The surface that this nanobody covers on ADP-ribosylation factor-like protein 6, from a sea urchin (Euechinoidea), runs from a helix through a short loop into a strand rich in aromatic residues, with a charged helical stretch along one side. Nothing was measured in a laboratory: structures and outcomes alike came from computer prediction.

The target sequence: MGACISGLGPQWKDTAKTPMKILIVGLNSAGKTTILYRLMLKEHIFTTPTLGYNSETFTPIAGSTFTMLDLGDWPKLRTRDWHHHHEAEGIAFVVDSADPGSMCDARDFLFKVLKLQGLPRGIPVVVFANKQELSGACDIYQVLEKMELHSVYTNPWYLQAASAANGEGLLEGIKELGQMIQRYRQRNTLKRRRSRGSRIQ

The starting nanobody: EVQLVESGGRLVRTGGSLRLSCAASGSTSSIWLSGWFRQAPGKEREVVALILSSGSDGWHADFVKGRFTISRDNAKNTVYLQMNSLKPEDTAVYYCAAKLRSGAGYYWGQGTQVTVSS

This is the structural model for those sequences.
């Protein structure tokens, strides 16, 4: 039967009216490229994603657009690159669970990204605790603590255990982000109706 | 929309034990993170323990590790905090908290007072 072809069930397809713009963000070597490649394999497309502060648009899941951001020259690229990302609806933030020494930097990077003026307020975030297959990787609660996610009140967030190397948790995390984006879209539609309605006595 | 109701807070002696309960109602299927926070007089609210809806063991702040255990009963939509080896420093109002996938903040219960006497 054809059920083995769909990577995201009908719920994703039924709820997404327009392409979802998702930013994939994280420190170098956290596994961003491997995550994109794994998602693209579902489409059987031979493409080499470009990394760095450049943006690449992929549609590994029908109706989704992924843009990759790199920490590299972050301050020098903010003005130019962020004008193209004001339409972002969600963030996939990738963390190297096997490198606890870089987790403080990853936390600081996430917090700076959430404060960027070029991003819409309150967009959802899924944090991928990547590299769970490696010996000694921080478990999901250790990542939660080291990233200080419990203190994030400005954005909806979810923490997903993942391994880009073997594909575990990737589809689950992207599916969750899509559902969170759907709820985010619904909240924005309601706010726009209230603003227009309250203007007239 | 979710409502949280704590119970079980009371006066206990130093070294005693206490179990707090937090029953959730409403849109409970949207809860993905639950936890306990506390606020002592004159202090800021601080996280005590957290548990994922999919997790079994939970996370505990260092100041309660080995003494407090968070757990959940999915059938009852209830989260527990087992508090052992209580100290006077544990005296606080304990708040149940839940985070929904769609919301940025926490839903809070009304709080339950725990008082540990010397």
């Amino acid at each position: 039967m054809g059920a083995c072809i769909s990577g995201l069930g009908p719920q994703w397809k039924d709820t997404a009216k327009t392409p979802m713009k998702i930013l994939i963000v994280g420190l170098n070597s956290a596994g961003k490229t491997t995550i994109l490649y794994r998602l693209m394999l579902k489409e059987h497309i031979f493409t080499t994603p470009t990394l760095g502060y450049n943006s690449e648009t992929f549609t590994p899941i029908a109706g989704s657009t992924f843009t990759m951001l790199d920490l590299g020259d972050w301050p020098k690229l903010r003005t130019r690159d962020w004008h193209h990302h004001h339409e972002a609806e969600g963030i996939a933030f990738v963390v190297d669970s096997a490198d606890p020494g870089s987790m403080c930097d990853a936390r600081d990077f996430l917090f700076k990204v959430l404060k960027l003026q070029g991003l819409p307020r309150g967009i959802p975030v899924v944090v991928f605790a990547n590299k769970q297959e490696l010996s000694g990787a921080c478990d999901i609660y250790q990542v939660l603590e080291k990233m200080e996610l419990h203190s994030v009140y400005t954005n909806p967030w979810y923490l997903q255990a993942a391994s880009a190397a073997n594909g575990e948790g990737l589809l689950e995390g992207i599916k969750e982000l899509g559902q969170m984006i759907q709820r985010y879209r619904q909240r924005n539609t309601l706010k726009r109706r209230r603003s227009r309605g309250s203007r007239i006595q | 929309e979710v409502q949280l109701v704590e119970s079980g807070g009371r006066l206990v002696r130093t070294g005693g034990s206490l179990r707090l309960s937090c029953a959730a109602s409403g849109s409970t299927s949207s809860i993905w993170l639950s936890g306990w926070f506390r606020q002592a007089p004159g202090k800021e609210r601080e996280v005590v323990a957290l548990i994922l809806s999919s997790g079994s063991d939970g996370w505990h702040a260092d100041f309660v590790k080995g003494r407090f255990t968070i757990s959940r009963d999915n059938a009852k939509n209830t989260v527990y905090l087992q508090m052992n080896s209580l100290k006077p420093e544990d005296t606080a109002v304990y708040y149940c908290a839940a985070k929904l996938r769609s919301g940025a903040g926490y839903y809070w219960g009304q709080g339950t007072q725990v008082t540990v006497s010397s």

Numbering is sequential along each chain and follows no antibody scheme; residues named here from 140 upward belong to the target, and the rest to the binder. At the start, the binder's CDR2 covered the target's helical I140, Y141, L144 and E145, and CDR1 lay against W157 and Y158 of the strand. CDR3 reached from H150 and the loop across to E176 and R183.

The first design carried W32F in CDR1, where the tryptophan had rested on the target's W157 and Y158. The binder bearing it was predicted to stick better than the starting nanobody, and it became the current lead. Phenylalanine kept the same partners, so the contacts alone did not explain the gain, though the smaller ring may have fitted more comfortably.

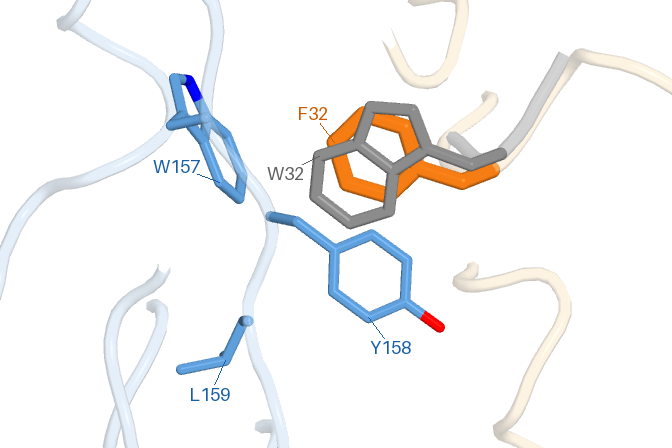
W32F beside the target's W157, Y158 and L159, with the old side chain in gray, the new one in orange and target residues in blue. Dashes in these pictures mark polar contacts in a single prediction; the text counts only contacts that most of the models share.

F32Y+L50V added a hydroxyl to that ring and shortened a CDR2 leucine that touched the target's L144 and H150. The pair was expected to weaken the complex greatly and was dropped. No reliable binding arrangement emerged. Burying a hydroxyl or losing nonpolar reach could each have been responsible.

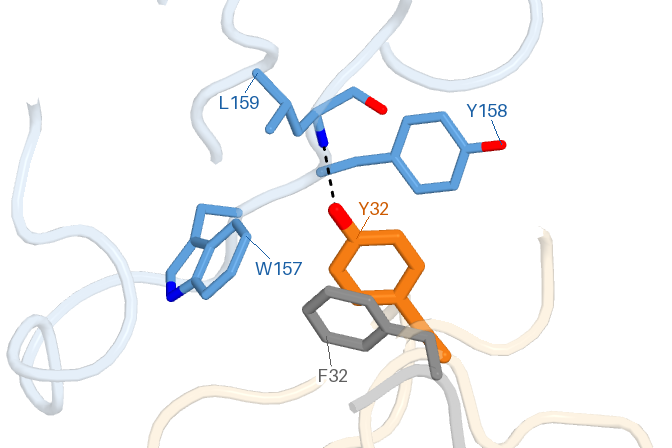
F32Y with the target's W157, Y158 and L159.

G55F+R101L replaced a CDR2 glycine that grazed the target's Y141 and a CDR3 arginine that formed a salt bridge with E176. Computed binding was essentially unaltered, and the current lead stayed. F55 lay against I140 and Y141, L101 touched Y158 and E176, and backbone hydrogen bonds appeared from L101 to R183 and from D57 to Y141. These additions may have merely offset the lost salt bridge.

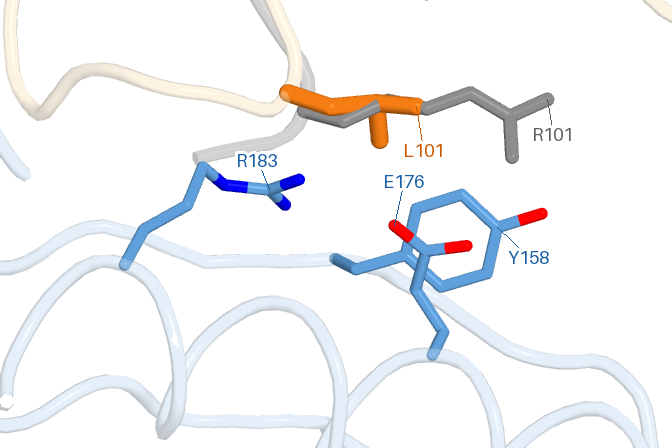
R101L with the target's Y158, E176 and R183.

In I51K+Y106V, the CDR2 isoleucine had only brushed the target's Y141, whereas the CDR3 tyrosine had leaned on Y153 and hydrogen-bonded to the backbone of H150. This binder was predicted to stick far worse than the current lead and could not be placed with confidence. Valine lacks tyrosine's reach and hydroxyl, but a charge at position 51, which usually faces into a nanobody's fold, may also have hurt.

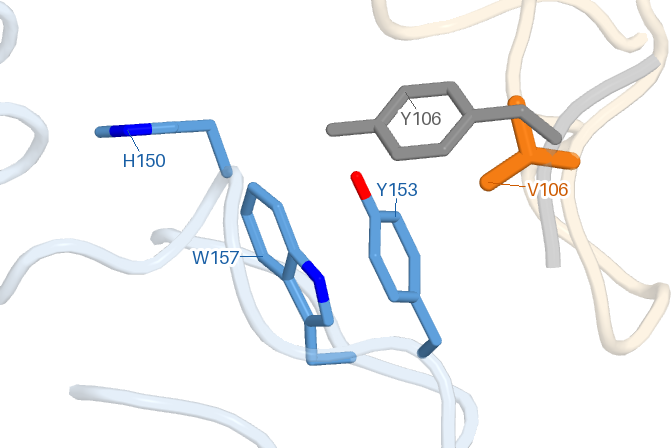
Y106V, laid onto the earlier design's pose, with the target's H150, Y153 and W157.

G55D+G105V gave side chains to glycines in CDR2 and CDR3 that lightly touched the target's Y141 and Y153, respectively. A much weaker complex was expected, and the model settled on no dependable arrangement. Either a carboxylate near the nonpolar helix face or crowding beside the target loop might account for it.

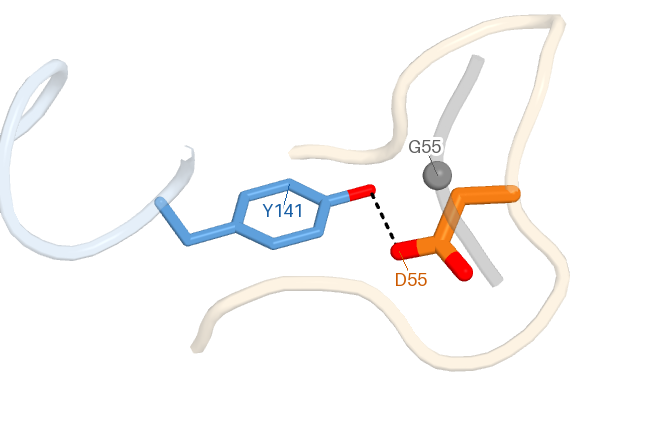
G55D with the target's Y141.

L33R changed a CDR1 leucine that sat against the target's W157. Computed binding was far weaker, with no trustworthy structure for the complex. Because this mutation stood alone, it suggested that a long, charged side chain suited this hydrophobic spot poorly.

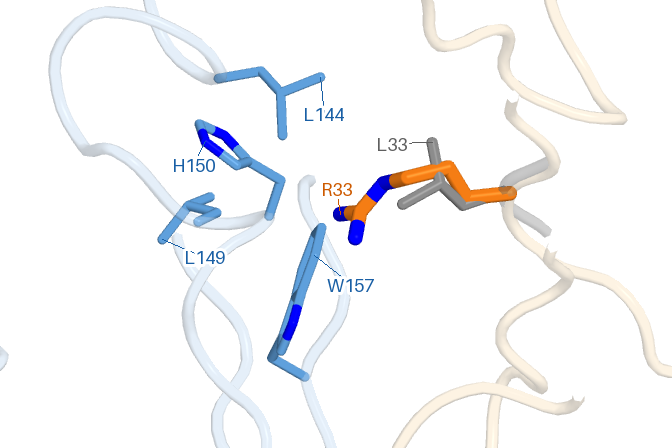
L33R, superimposed on the earlier design's pose, with the target's L144, L149, H150 and W157.

F32T+L33D altered the neighbouring CDR1 residues that together covered the target's W157 and Y158. The binder bearing both was predicted to hold far less well than the current lead, and its position was uncertain. Small polar side chains probably made poor partners for these rings, although the two effects could not be separated.

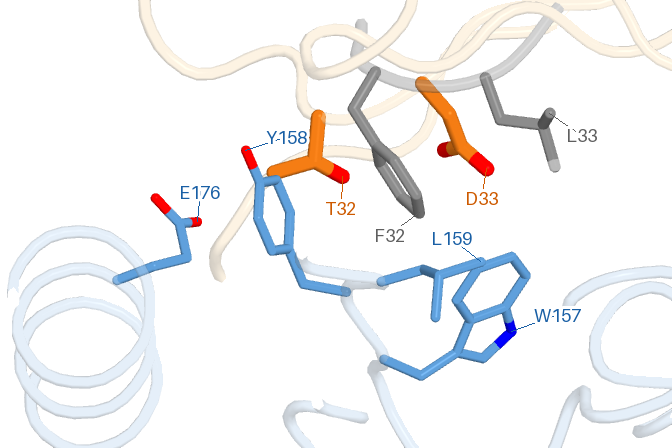
F32T+L33D with the target's W157, Y158, L159 and E176.

G58A+G105A added a methyl group to G58 in CDR2, whose backbone hydrogen-bonded to the target's Y141, and to G105, at the fringe of Y153. The change was expected to weaken the complex severely, and no convincing placement was found. One or both sites may have needed glycine's small size or backbone freedom.

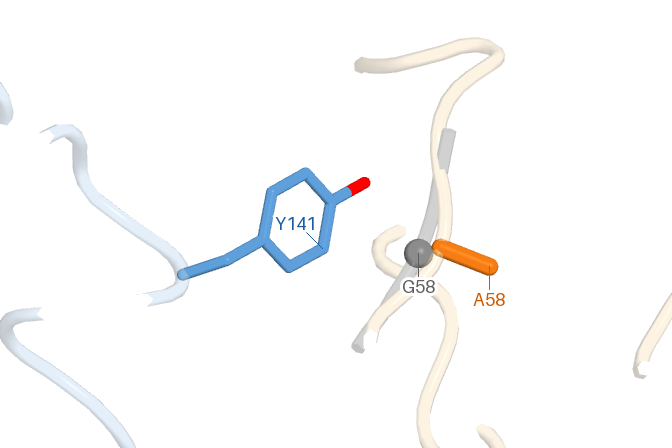
G58A with the target's Y141.

G55D+Y106W combined aspartate at the glycine near the target's Y141 with a larger ring at the tyrosine that engaged H150 and Y153. The calculation gave far weaker binding and left the geometry unresolved. Tryptophan could hardly have reproduced the tyrosine's hydrogen bond in the same place, but the aspartate was also a plausible cause.

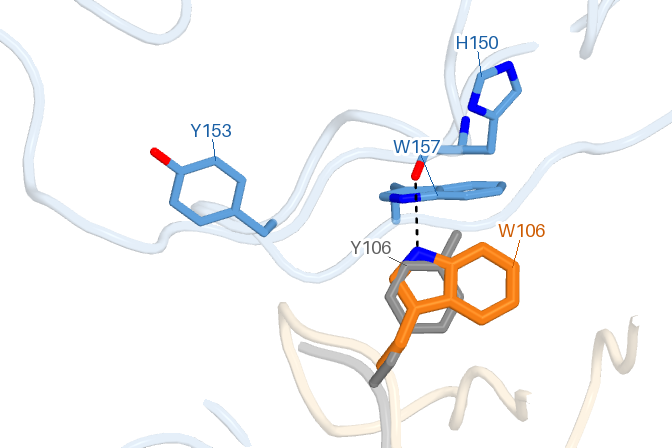
Y106W with the target's H150, Y153 and W157.

K99R+A104P changed CDR3 at a lysine lying on the target's W157 and an alanine touching N155 and P156. This binder was predicted to stick far better and became the current lead, with W32F retained. R99 stayed on W157 while hydrogen-bonding to the backbone of V152 and N155, and P104 spread over T154, N155 and P156. The binder's G105 gained a main-chain hydrogen bond with the backbone of Y153, and D57 bonded through its backbone to Y141. Arginine's branched donor group and proline's rigidity plausibly fastened CDR3 to the loop, though neither was tested alone.

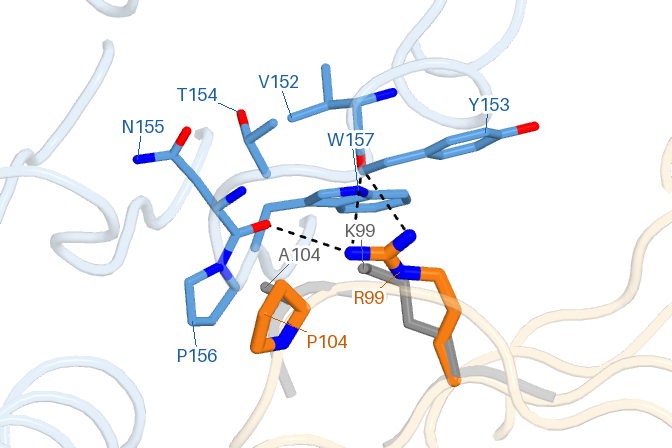
K99R+A104P with the target's V152, Y153, T154, N155, P156 and W157.

L33I exchanged the leucine on the target's W157 for its isomer. The exchange was expected to weaken the complex greatly and was not kept. Isoleucine still touched W157, so the contacts offered no explanation. Taken with the arginine and aspartate variants, the result suggested that leucine's shape mattered as well as its hydrophobicity.

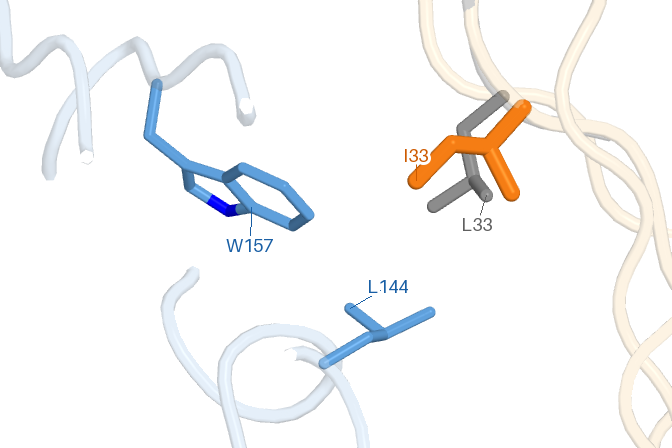
L33I with the target's L144 and W157.

In L52F+S102G, the CDR2 leucine had contacted the target's I140, Y141 and L144, with a backbone hydrogen bond to Y141. The CDR3 serine had touched R183 and bonded through its backbone to R187. Computed binding was tighter, and both mutations joined the current lead. F52 kept the leucine's contacts and also reached L159, while G102 left R183 but retained the bond to R187. Elsewhere, the binder's L50 gained contact with L144, and P104 lost N155. Fuller occupation of the hydrophobic patch was a likely reason, but the glycine may have contributed.

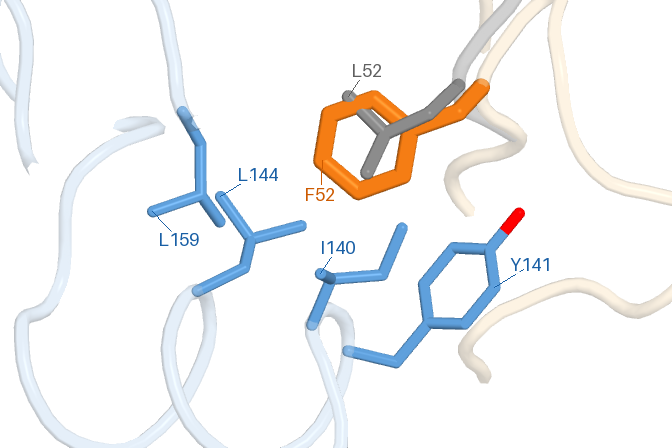
L52F with the target's I140, Y141, L144 and L159.

Y106T put threonine in place of the tyrosine that spanned the target's Y153 and the H150 backbone. The resulting binder was predicted to stick far worse than the current lead. Threonine scarcely reached Y153 and made no bond to H150, and the links from D57 to Y141 and from P104 to T154 also disappeared. In keeping with the valine and tryptophan variants, the site seemed to need a hydroxyl held at the end of a ring.

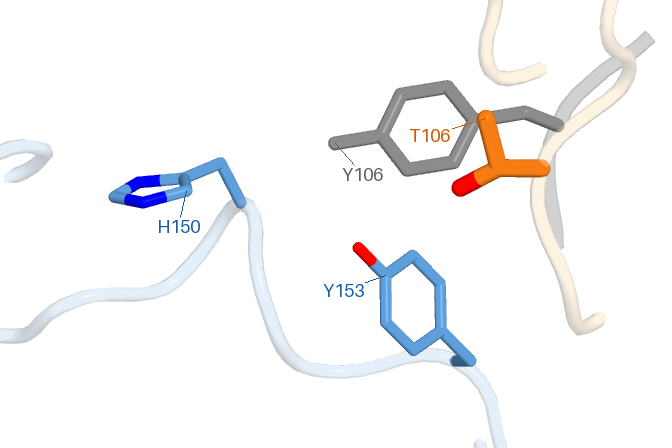
Y106T with the target's H150 and Y153.

F52I+L100Q replaced the phenylalanine seated among the target's I140, Y141, L144 and L159, along with a CDR3 leucine that had no persistent partner on the target. The complex was expected to be much weaker. I52 held I140 and Y141 but lost L144 and L159, Q100 remained unengaged, and P104 regained N155. An underfilled patch was the simplest inference, although glutamine might have disturbed the shape of CDR3.

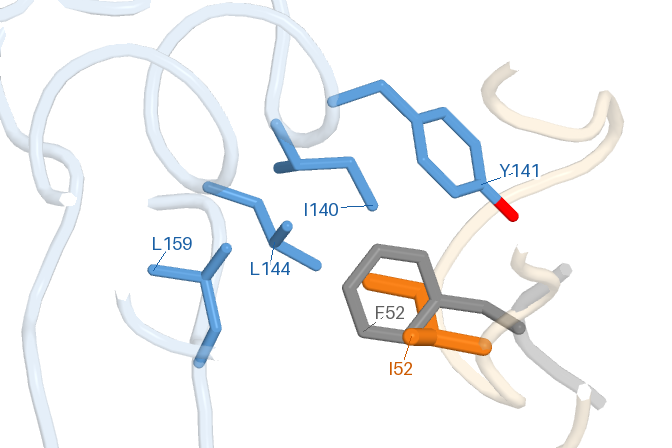
F52I with the target's I140, Y141, L144 and L159.

W59G+R99L changed the CDR2 tryptophan lying over the target's Y141 and E145 and the arginine that engaged the loop backbone and W157. Computed binding fell steeply, and no credible complex formed in the model. Glycine offers no ring and leucine no side-chain donors, so either mutation could have removed an anchor.

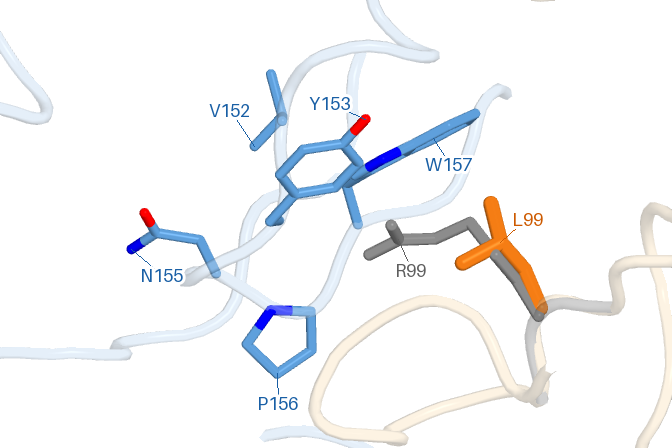
R99L, placed on the earlier design's pose, with the target's V152, Y153, N155, P156 and W157.

D57M+G105M introduced methionines into CDR2 and CDR3, where the binder's backbone hydrogen-bonded to the target's Y141 and Y153, respectively. This binder was predicted to hold far less well, and the current lead stood. M57 preserved its bond, but M105 lost its own and only skimmed Y153, while P104 parted from T154. This pointed to bulk at 105 prying the loops apart, without excluding an effect of M57.

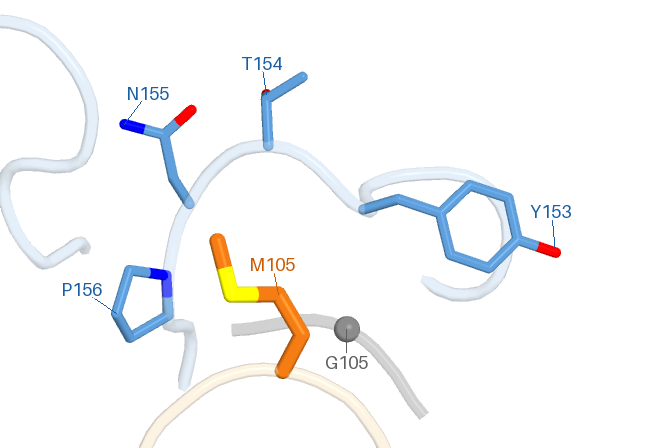
G105M with the target's Y153, T154, N155 and P156.

The best design overall carried W32F+L52F+K99R+S102G+A104P. It was predicted to bind far better than the starting nanobody, through a confidently modelled interface.

Its sequence: EVQLVESGGRLVRTGGSLRLSCAASGSTSSIFLSGWFRQAPGKEREVVALIFSSGSDGWHADFVKGRFTISRDNAKNTVYLQMNSLKPEDTAVYYCAARLRGGPGYYWGQGTQVTVSS

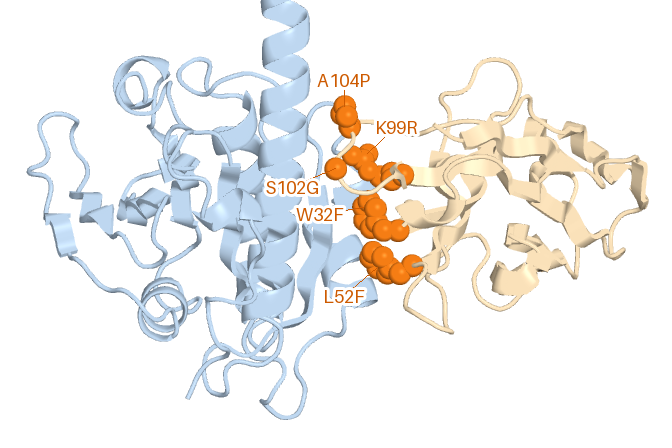
The whole final complex, with the target in pale blue, the binder in pale orange and the side chains that differ from the start as orange spheres.

For this target, the predictions favored closely fitted nonpolar side chains on the helix and strand: phenylalanine at binder position 32 against W157 and Y158, leucine at 33 on W157, and phenylalanine at 52 between the helix and L159, flanked by L50 and W59. Along the target loop they favored recognition of the backbone, through arginine at 99, glycine at 105 and tyrosine at 106, with proline at 104 lying alongside. The salt bridge from R101 to the target's E176 appeared replaceable, at least when other contacts were added.

The clearest changes to avoid, each tested alone, were arginine or isoleucine at 33 and threonine at 106. Evidence from paired mutations also argued, less directly, against polar groups at 32, aspartate at 55, any side chain at 58 or 105, and smaller residues at 50, 52, 59 or 99.